How can a binder fit a surface where acidic and basic side chains lie close together among aromatic rings? A charge that attracts one neighbor may repel the next, and the rings need close packing. This is the problem posed to an 84-residue minibinder by a site on a lipocalin-like domain-containing protein from Leeuwenhoekiella.

Target sequence: MTKSGILLLLLLSLISCGKNDPEAQLKNLNGYWEIENVETPFGKDRAYKFNERIDYIEIQDSTGFRTKVLPRIDGTFVNSDTQEQVTARIIDDSLRLQYRTPFDSWTETVLEANDEKLSVKNDRGMIYSYKKFEKINITD

Starting binder: GDRIKIFVSFYDESLDEDIDVEIENIPKEARSRPQPVFVEYDGETYLVVLDLYDNENGELEIKAWVVREDGIEELDVTVDYEDL

This is the structural model for those sequences.
Amino acid sequence: MTKSGILLLLLLSLISCGKNDPEAQLKNLNGYWEIENVETPFGKDRAYKFNERIDYIEIQDSTGFRTKVLPRIDGTFVNSDTQEQVTARIIDDSLRLQYRTPFDSWTETVLEANDEKLSVKNDRGMIYSYKKFEKINITD
Amino acid sequence: GDRIKIFVSFYDESLDEDIDVEIENIPKEARSRPQPVFVEYDGETYLVVLDLYDNENGELEIKAWVVREDGIEELDVTVDYEDL
Repeated sequence: MTKSGILLLLLLSLISCGKNDPEAQLKNLNGYWEIENVETPFGKDRAYKFNERIDYIEIQDSTGFRTKVLPRIDGTFVNSDTQEQVTARIIDDSLRLQYRTPFDSWTETVLEANDEKLSVKNDRGMIYSYKKFEKINITD
Repeated sequence: GDRIKIFVSFYDESLDEDIDVEIENIPKEARSRPQPVFVEYDGETYLVVLDLYDNENGELEIKAWVVREDGIEELDVTVDYEDL
């Protein structure tokens, strides 16, 4: 490996370590997410204010589900019977989520997933942005 | 049954006319994400986004908006049930 090859590898590492760490993103998917914003492919967006519906994502070993939950006034959640099946794949250094329902199937690419934010892009160019919603637990 | 048709109407300033568009084969289910639909009218393609949600009575409601050059406009929606 020449000195130029070592420099190139270092530059590639810096680029790779920026925003795209799909294995870390996958570990951050699980939990409760409240939608904040929908951006269209034409650069216009619609902000969501208070939303009664929260997404719950649970993925284990690259498969799982996403479902809607309804927060109750007492801080608990009512789980929906409806689930969107999810399969996670890492393709080309990107985390992709394959969804299925009885009526439909689609794919999303994860743009950001950390302990505060989740954003995904679908095949139509829509970008959905979420903030982490903390389930309220009663503690002593 | 498990599909519905809707009718959306909006004014298009670039065409200087009201546009009435049918959107078919919409799954009769609430979805966690607003759903993009590309519709064609008079050789042009429009992006319509549907919010499909259950209201407080558990009934499916549909709101729609169209993406324009100058912004986003909420549309009038009429649900048109077909025999299936």

Every structure and binding outcome here is a computed prediction, not a measurement.

At the start, the binder loop carrying R31, R33 and P34 lies against target residues including R66, W106 and Y128. Binder P36 and F38 touch target R124, and binder L47 rests on target T40, P41 and F42. Each mutant is made from the best design so far, called the parent.

## Mutant 1: D51->M

Binder D51, in strand 4, has no consistent contact with the target. Is binding preserved in the D51->M mutant?

No, predicted binding is reduced, and the parent stays. The mutant cannot be placed reliably on the target, so no contacts explain the loss. A hydrophobic side chain may suit the nearby basic residues less well than an acid does.

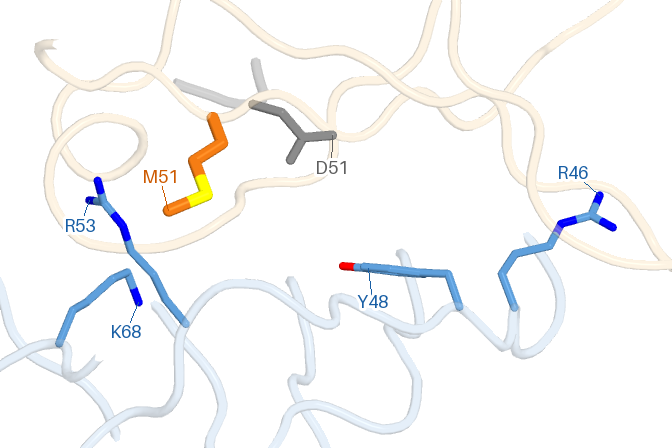
D51->M near target R46, Y48, R53 and K68, with the old side chain gray, the new one orange and target residues blue. Dashes in these pictures mark polar contacts in a single prediction; the discussion ignores those that don't recur across predictions.

## Mutant 2: R33->Q

Binder loop residue R33 forms salt bridges with target D55 and E108, hydrogen-bonds to Y130 and touches Y128, but lies against the target's positive R66. How does the R33->Q mutant bind compared with the parent?

It is predicted to bind more tightly and becomes the parent. Q33 keeps the hydrogen bond to target Y130 and still touches R66 and Y128. Elsewhere, binder I72 reaches target R46, while binder R31 loses its salt bridge to target E84 and its packing against W106. Relief of repulsion from target R66 probably outweighs the lost salt bridges.

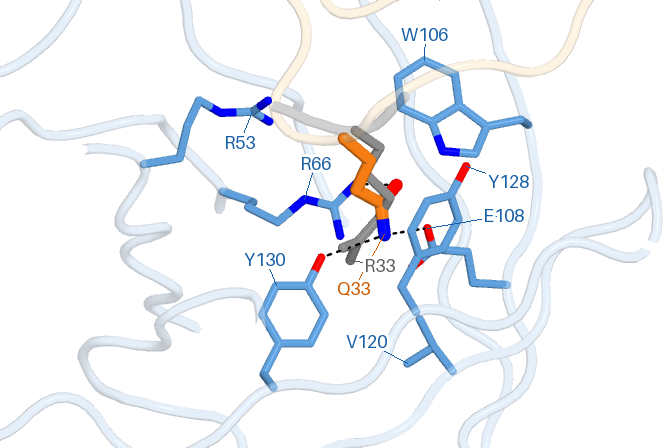
R33->Q among target R66, W106, E108, Y128 and Y130.

## Mutant 3: Q33->K

Binder Q33 now sits against target R66 and Y128 and hydrogen-bonds to Y130. Is the Q33->K mutant worse at binding than the parent?

Yes, far worse by prediction, and Q33 stays. No dependable bound arrangement emerges. Lysine presumably restores the repulsion from target R66 without the broad hydrogen-bonding group that lets arginine partly compensate.

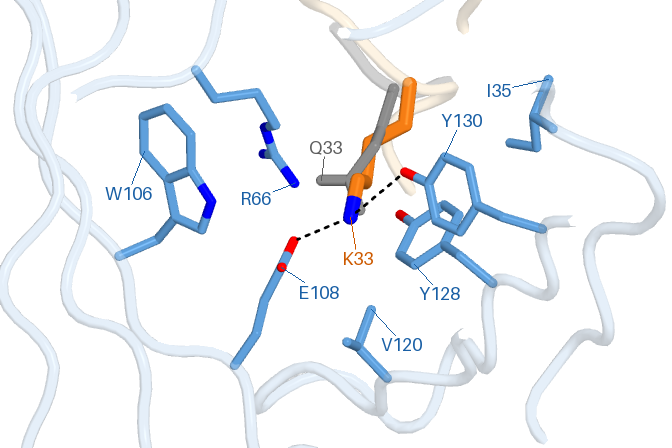
Q33->K among target R66, E108, Y128 and Y130.

## Mutant 4: D54->N

Binder D54, in strand 4, only grazes target S80 and D81. Is binding preserved in the D54->N mutant?

Predicted binding is preserved and greatly improved, so N54 is carried forward. It rests against target D81 and hydrogen-bonds to it. The binder shifts, bringing its R31, P34 and F38 onto target W106, F50 and P41, respectively, while its P27, V49 and V67 leave target F103, M126 and K44. The likely reason for the gain is that an amide of nearly the same size turns repulsion between acids into a hydrogen bond.

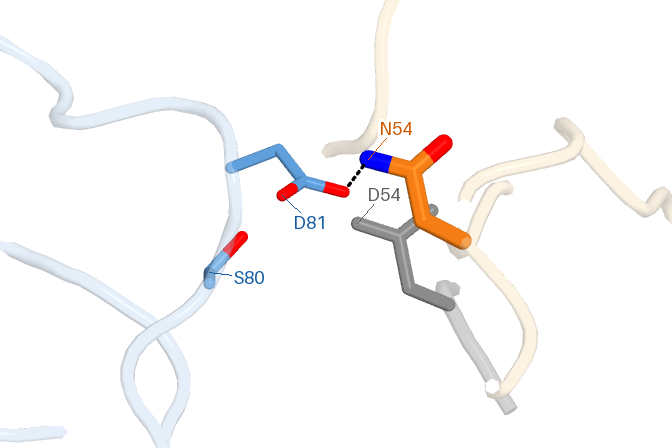
D54->N beside target S80 and D81.

## Mutant 5: D51->E

In the current parent, binder D51 forms salt bridges with target R53 and K68. How does the D51->E mutant bind by comparison?

It is predicted to bind much more weakly, and D51 stays. E51 finds no lasting partner, and the binder moves. Its Q33 and Q35 gain hydrogen bonds to target D55 and N122, but its D2, R3 and E29 lose contacts at target F103 and T101. Since the charge is unchanged, the extra methylene probably misplaces the carboxylate.

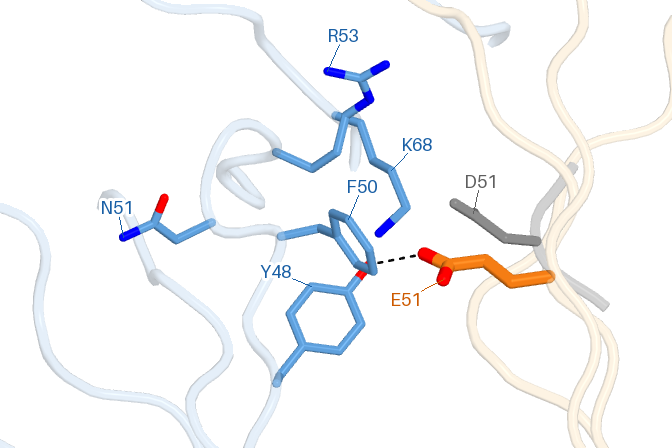
D51->E near target Y48, F50, N51, R53 and K68.

## Mutant 6: Q33->F

Binder Q33 now hydrogen-bonds to target R66, E108 and Y130 and lies against Y128. Is the Q33->F mutant worse at binding than the parent?

Yes, it is computed to be far worse, and the parent stands. Its position on the target is uncertain. Despite the aromatic neighbors, a phenyl ring probably fits poorly because it is bulky and cannot satisfy the surrounding polar groups.

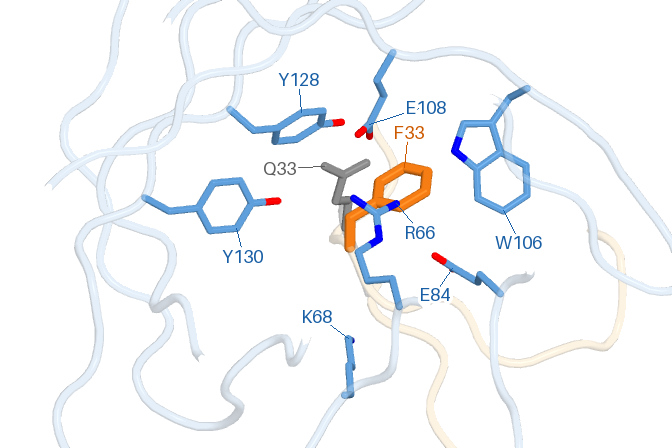
Q33->F among target R66, W106, E108, Y128 and Y130.

## Mutant 7: D51->Q

Binder D51 still pairs with target R53 and K68. Is binding preserved in the D51->Q mutant?

No, predicted binding falls sharply, and D51 is retained. The complex has no well-defined arrangement to inspect. Glutamine is both longer and neutral, and together with methionine and glutamate it suggests that this position needs a short acid.

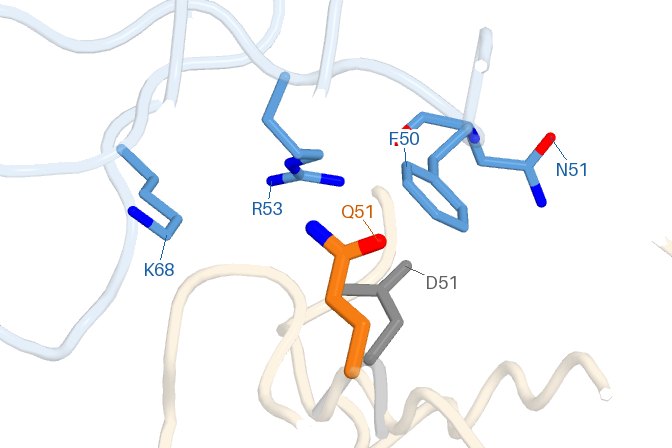
D51->Q near target F50, N51, R53 and K68.

## Mutant 8: F38->A

Binder F38, in strand 3, lies against target P41 and F42. How does the F38->A mutant bind compared with the parent?

It binds more weakly in the model and is dropped. A38 reaches only target F42, and binder P36 loses its hold on target R124. Binder R3 trades a hydrogen bond to the target F103 backbone for a salt bridge with D104. The ring seems to supply hydrophobic coverage that a methyl group cannot replace.

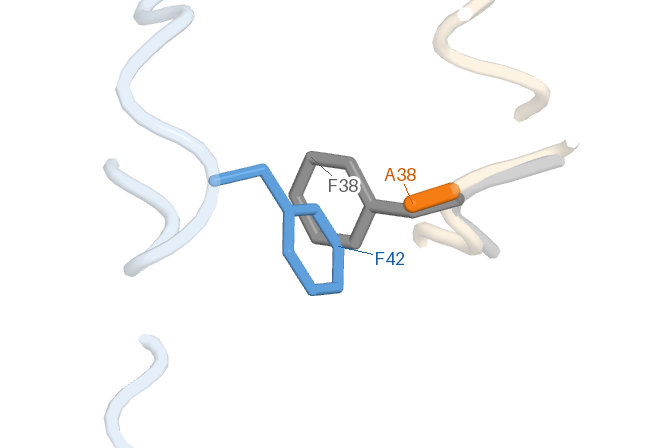
F38->A beside target F42, with the old binder laid onto the new pose.

## Mutant 9: I72->L

Binder I72, in a loop, touches target Y48. Is the I72->L mutant worse at binding than the parent?

Yes, its predicted binding is worse, so I72 stays. L72 still touches target Y48, but binder T45 loses contact with target F42. The different branching may disturb nearby packing, though the contacts at position 72 itself do not explain the result.

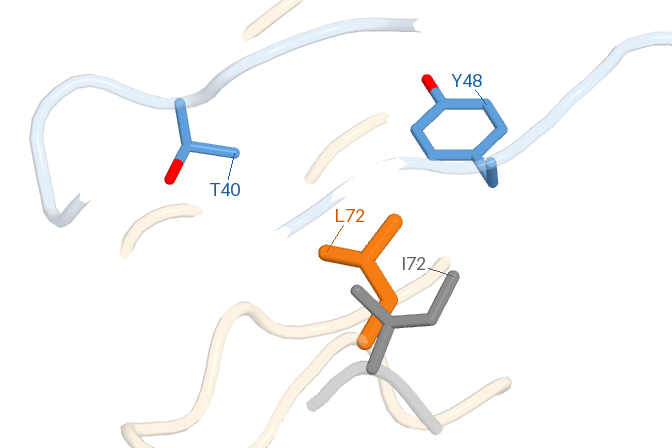
I72->L beside target T40 and Y48.

## Mutant 10: D2->F

Binder D2, in the N-terminal loop, rests against target F103. Is binding preserved in the D2->F mutant?

No, computed binding is reduced, and D2 remains. F2 makes no persistent contact, and the binder repositions. Its P27, K28 and E29 meet target R124, D104 and W106, while its R3 and E29 lose hydrogen bonds to the target F103 backbone and T101. The added ring apparently unsettles this edge of the interface without pairing with the target's ring.

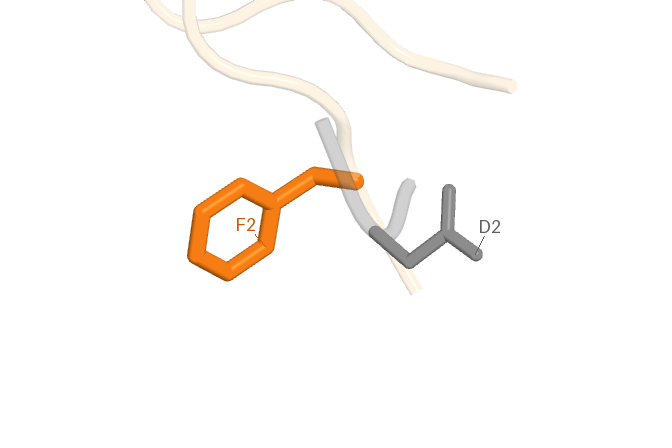
D2->F, with the old binder laid onto the new pose and no target residue close enough to draw.

## Mutant 11: Q33->R

Binder Q33 retains its hydrogen bonds to target R66, E108 and Y130. How does the Q33->R mutant, which restores the starting residue, bind compared with the parent?

It is expected to bind more weakly, and Q33 is kept. R33 regains salt bridges with target D55 and E108 but again puts positive charge beside R66. Binder P36 also loses a backbone hydrogen bond to target R124. The result supports the inference that a neutral amide, able to donate and accept hydrogen bonds, suits these mixed charges.

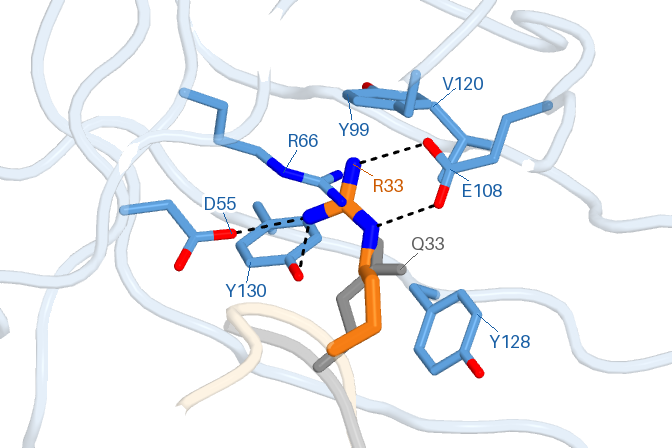
Q33->R among target D55, R66, E108, Y128 and Y130.

## Mutant 12: K28->R

Binder loop residue K28 just brushes target F103. Is the K28->R mutant worse at binding than the parent?

No, they are predicted to be comparable, and the parent keeps K28. R28 makes the same glancing contact. Exchanging one long positive side chain for another probably matters little at the rim.

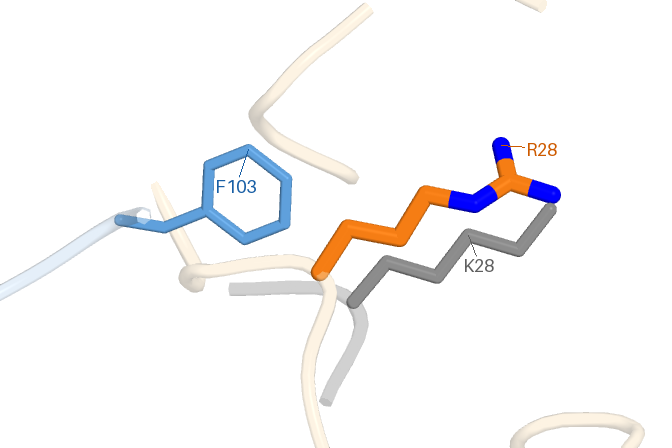
K28->R beside target F103.

## Mutant 13: D70->Q

Binder D70, in a loop, makes only marginal contact with target R46. Is binding preserved in the D70->Q mutant?

No, modelled binding is reduced, so D70 stays. Q70 has no stable partner, and the contacts offer little explanation. The acid may provide a longer-range attraction to target R46 that the amide lacks.

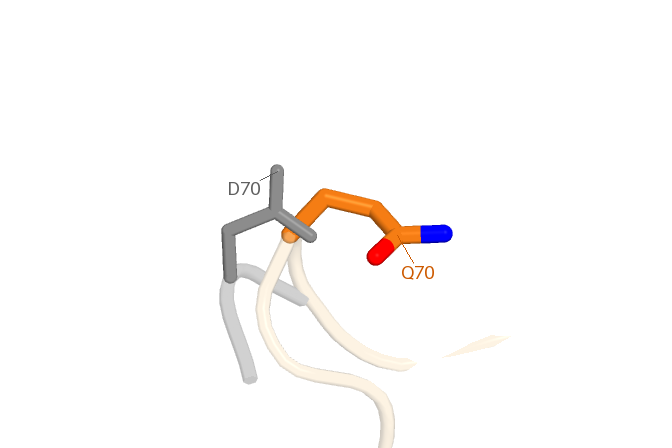
D70->Q, with the old binder laid onto the new pose and no target residue near enough to show.

## Mutant 14: R68->D

Binder R68, in the same loop, has no regular contact with the target. How does the R68->D mutant bind compared with the parent?

It is predicted to bind more tightly and becomes the parent. D68 only skims target F42. Binder P27, V49 and W65 gain contacts with target F103, M126 and T40, while binder P34 and W65 leave target F50 and binder E69 loses a backbone hydrogen bond to target R46. Reversing the charge plausibly makes this loop a better match for target K44 and R46, although D68 forms no salt bridge itself.

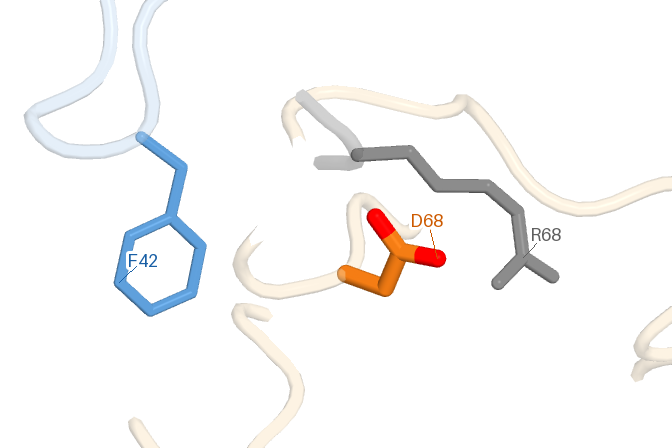
R68->D beside target F42, with the old binder laid onto the new pose.

## Mutant 15: P36->I

Binder P36, in strand 3, nestles against target R124 and M126. Is the P36->I mutant worse at binding than the parent?

Yes, predicted binding is far worse, and P36 stays. I36 touches target V38 and M126, and the binder shifts. Its Q33 loses the hydrogen bond to target R66, and its L47 leaves target P41 and F42. Proline's compact, rigid ring probably keeps these separate patches aligned.

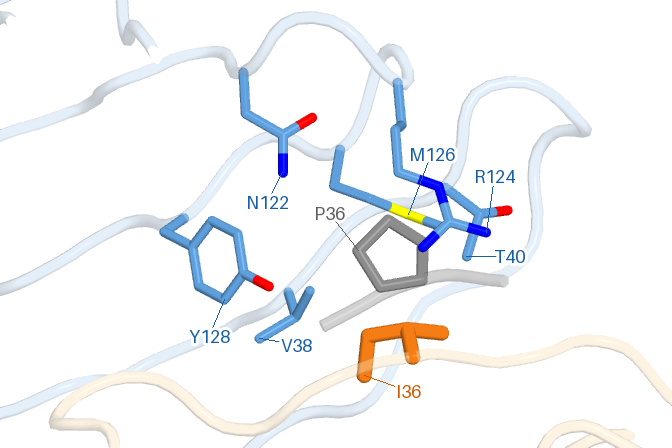
P36->I among target V38, T40, N122, R124, M126 and Y128.

## Mutant 16: V67->Y

Binder V67, in strand 5, sits against target F42 and K44. Is binding preserved in the V67->Y mutant?

No, it is predicted to weaken, and V67 is kept. Y67 has only faint contact with target F42 and R46, while binder W65 and E69 lose their packing against target T40 and F42. Tyrosine is probably too large for the space that valine fills.

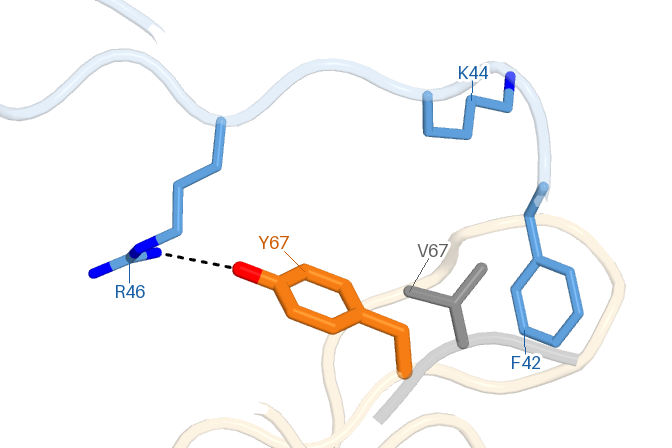
V67->Y near target F42, K44 and R46.

## The design and its site

The best design overall is mutant 14, which carries the substitutions R33->Q, D54->N and R68->D. It is predicted to bind far better than the starting binder, and its interface is modelled with confidence.

Final binder: GDRIKIFVSFYDESLDEDIDVEIENIPKEARSQPQPVFVEYDGETYLVVLDLYNNENGELEIKAWVVDEDGIEELDVTVDYEDL

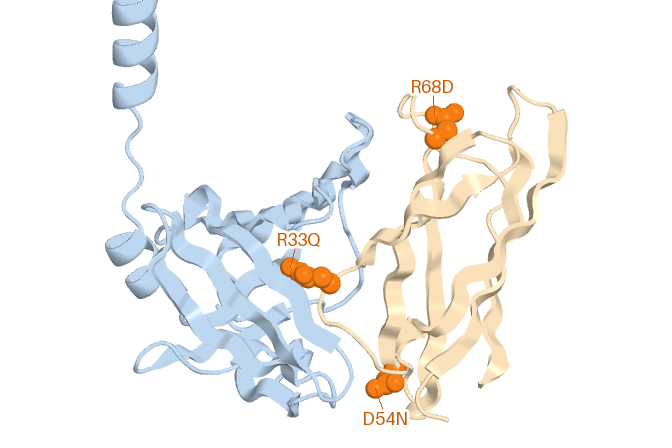
The whole final complex, with the target pale blue, the binder pale orange and side chains that differ from the start as orange spheres.

The predictions favor neutral amides where a charged binder residue would meet a like charge. Binder Q33 hydrogen-bonds to target R66, E108 and Y130, outperforming arginine, lysine and phenylalanine, and asparagine beats aspartate at binder position 54, near target D81. Facing basic patches, they favor acids: the short D51 opposite target R53, and D68 and D70 in the binder loop near target K44 and R46.

Around these polar contacts, the predictions favor closely fitted packing. Binder P36 meets target R124 and M126, binder F38 and L47 cover target P41 and F42, and the binder does better with V67 and I72 than with the alternatives tried. Binder D2, R3 and E29 hold the target's F103 loop. Binder R31, S32, P34, W65 and E73 also carry modelled contacts, although no substitution tests them.

The binder changes to avoid, by these predictions, are positive charge or an aromatic ring at 33, longer side chains at 51, added bulk at 2, 36 or 67, and removal of the ring at 38.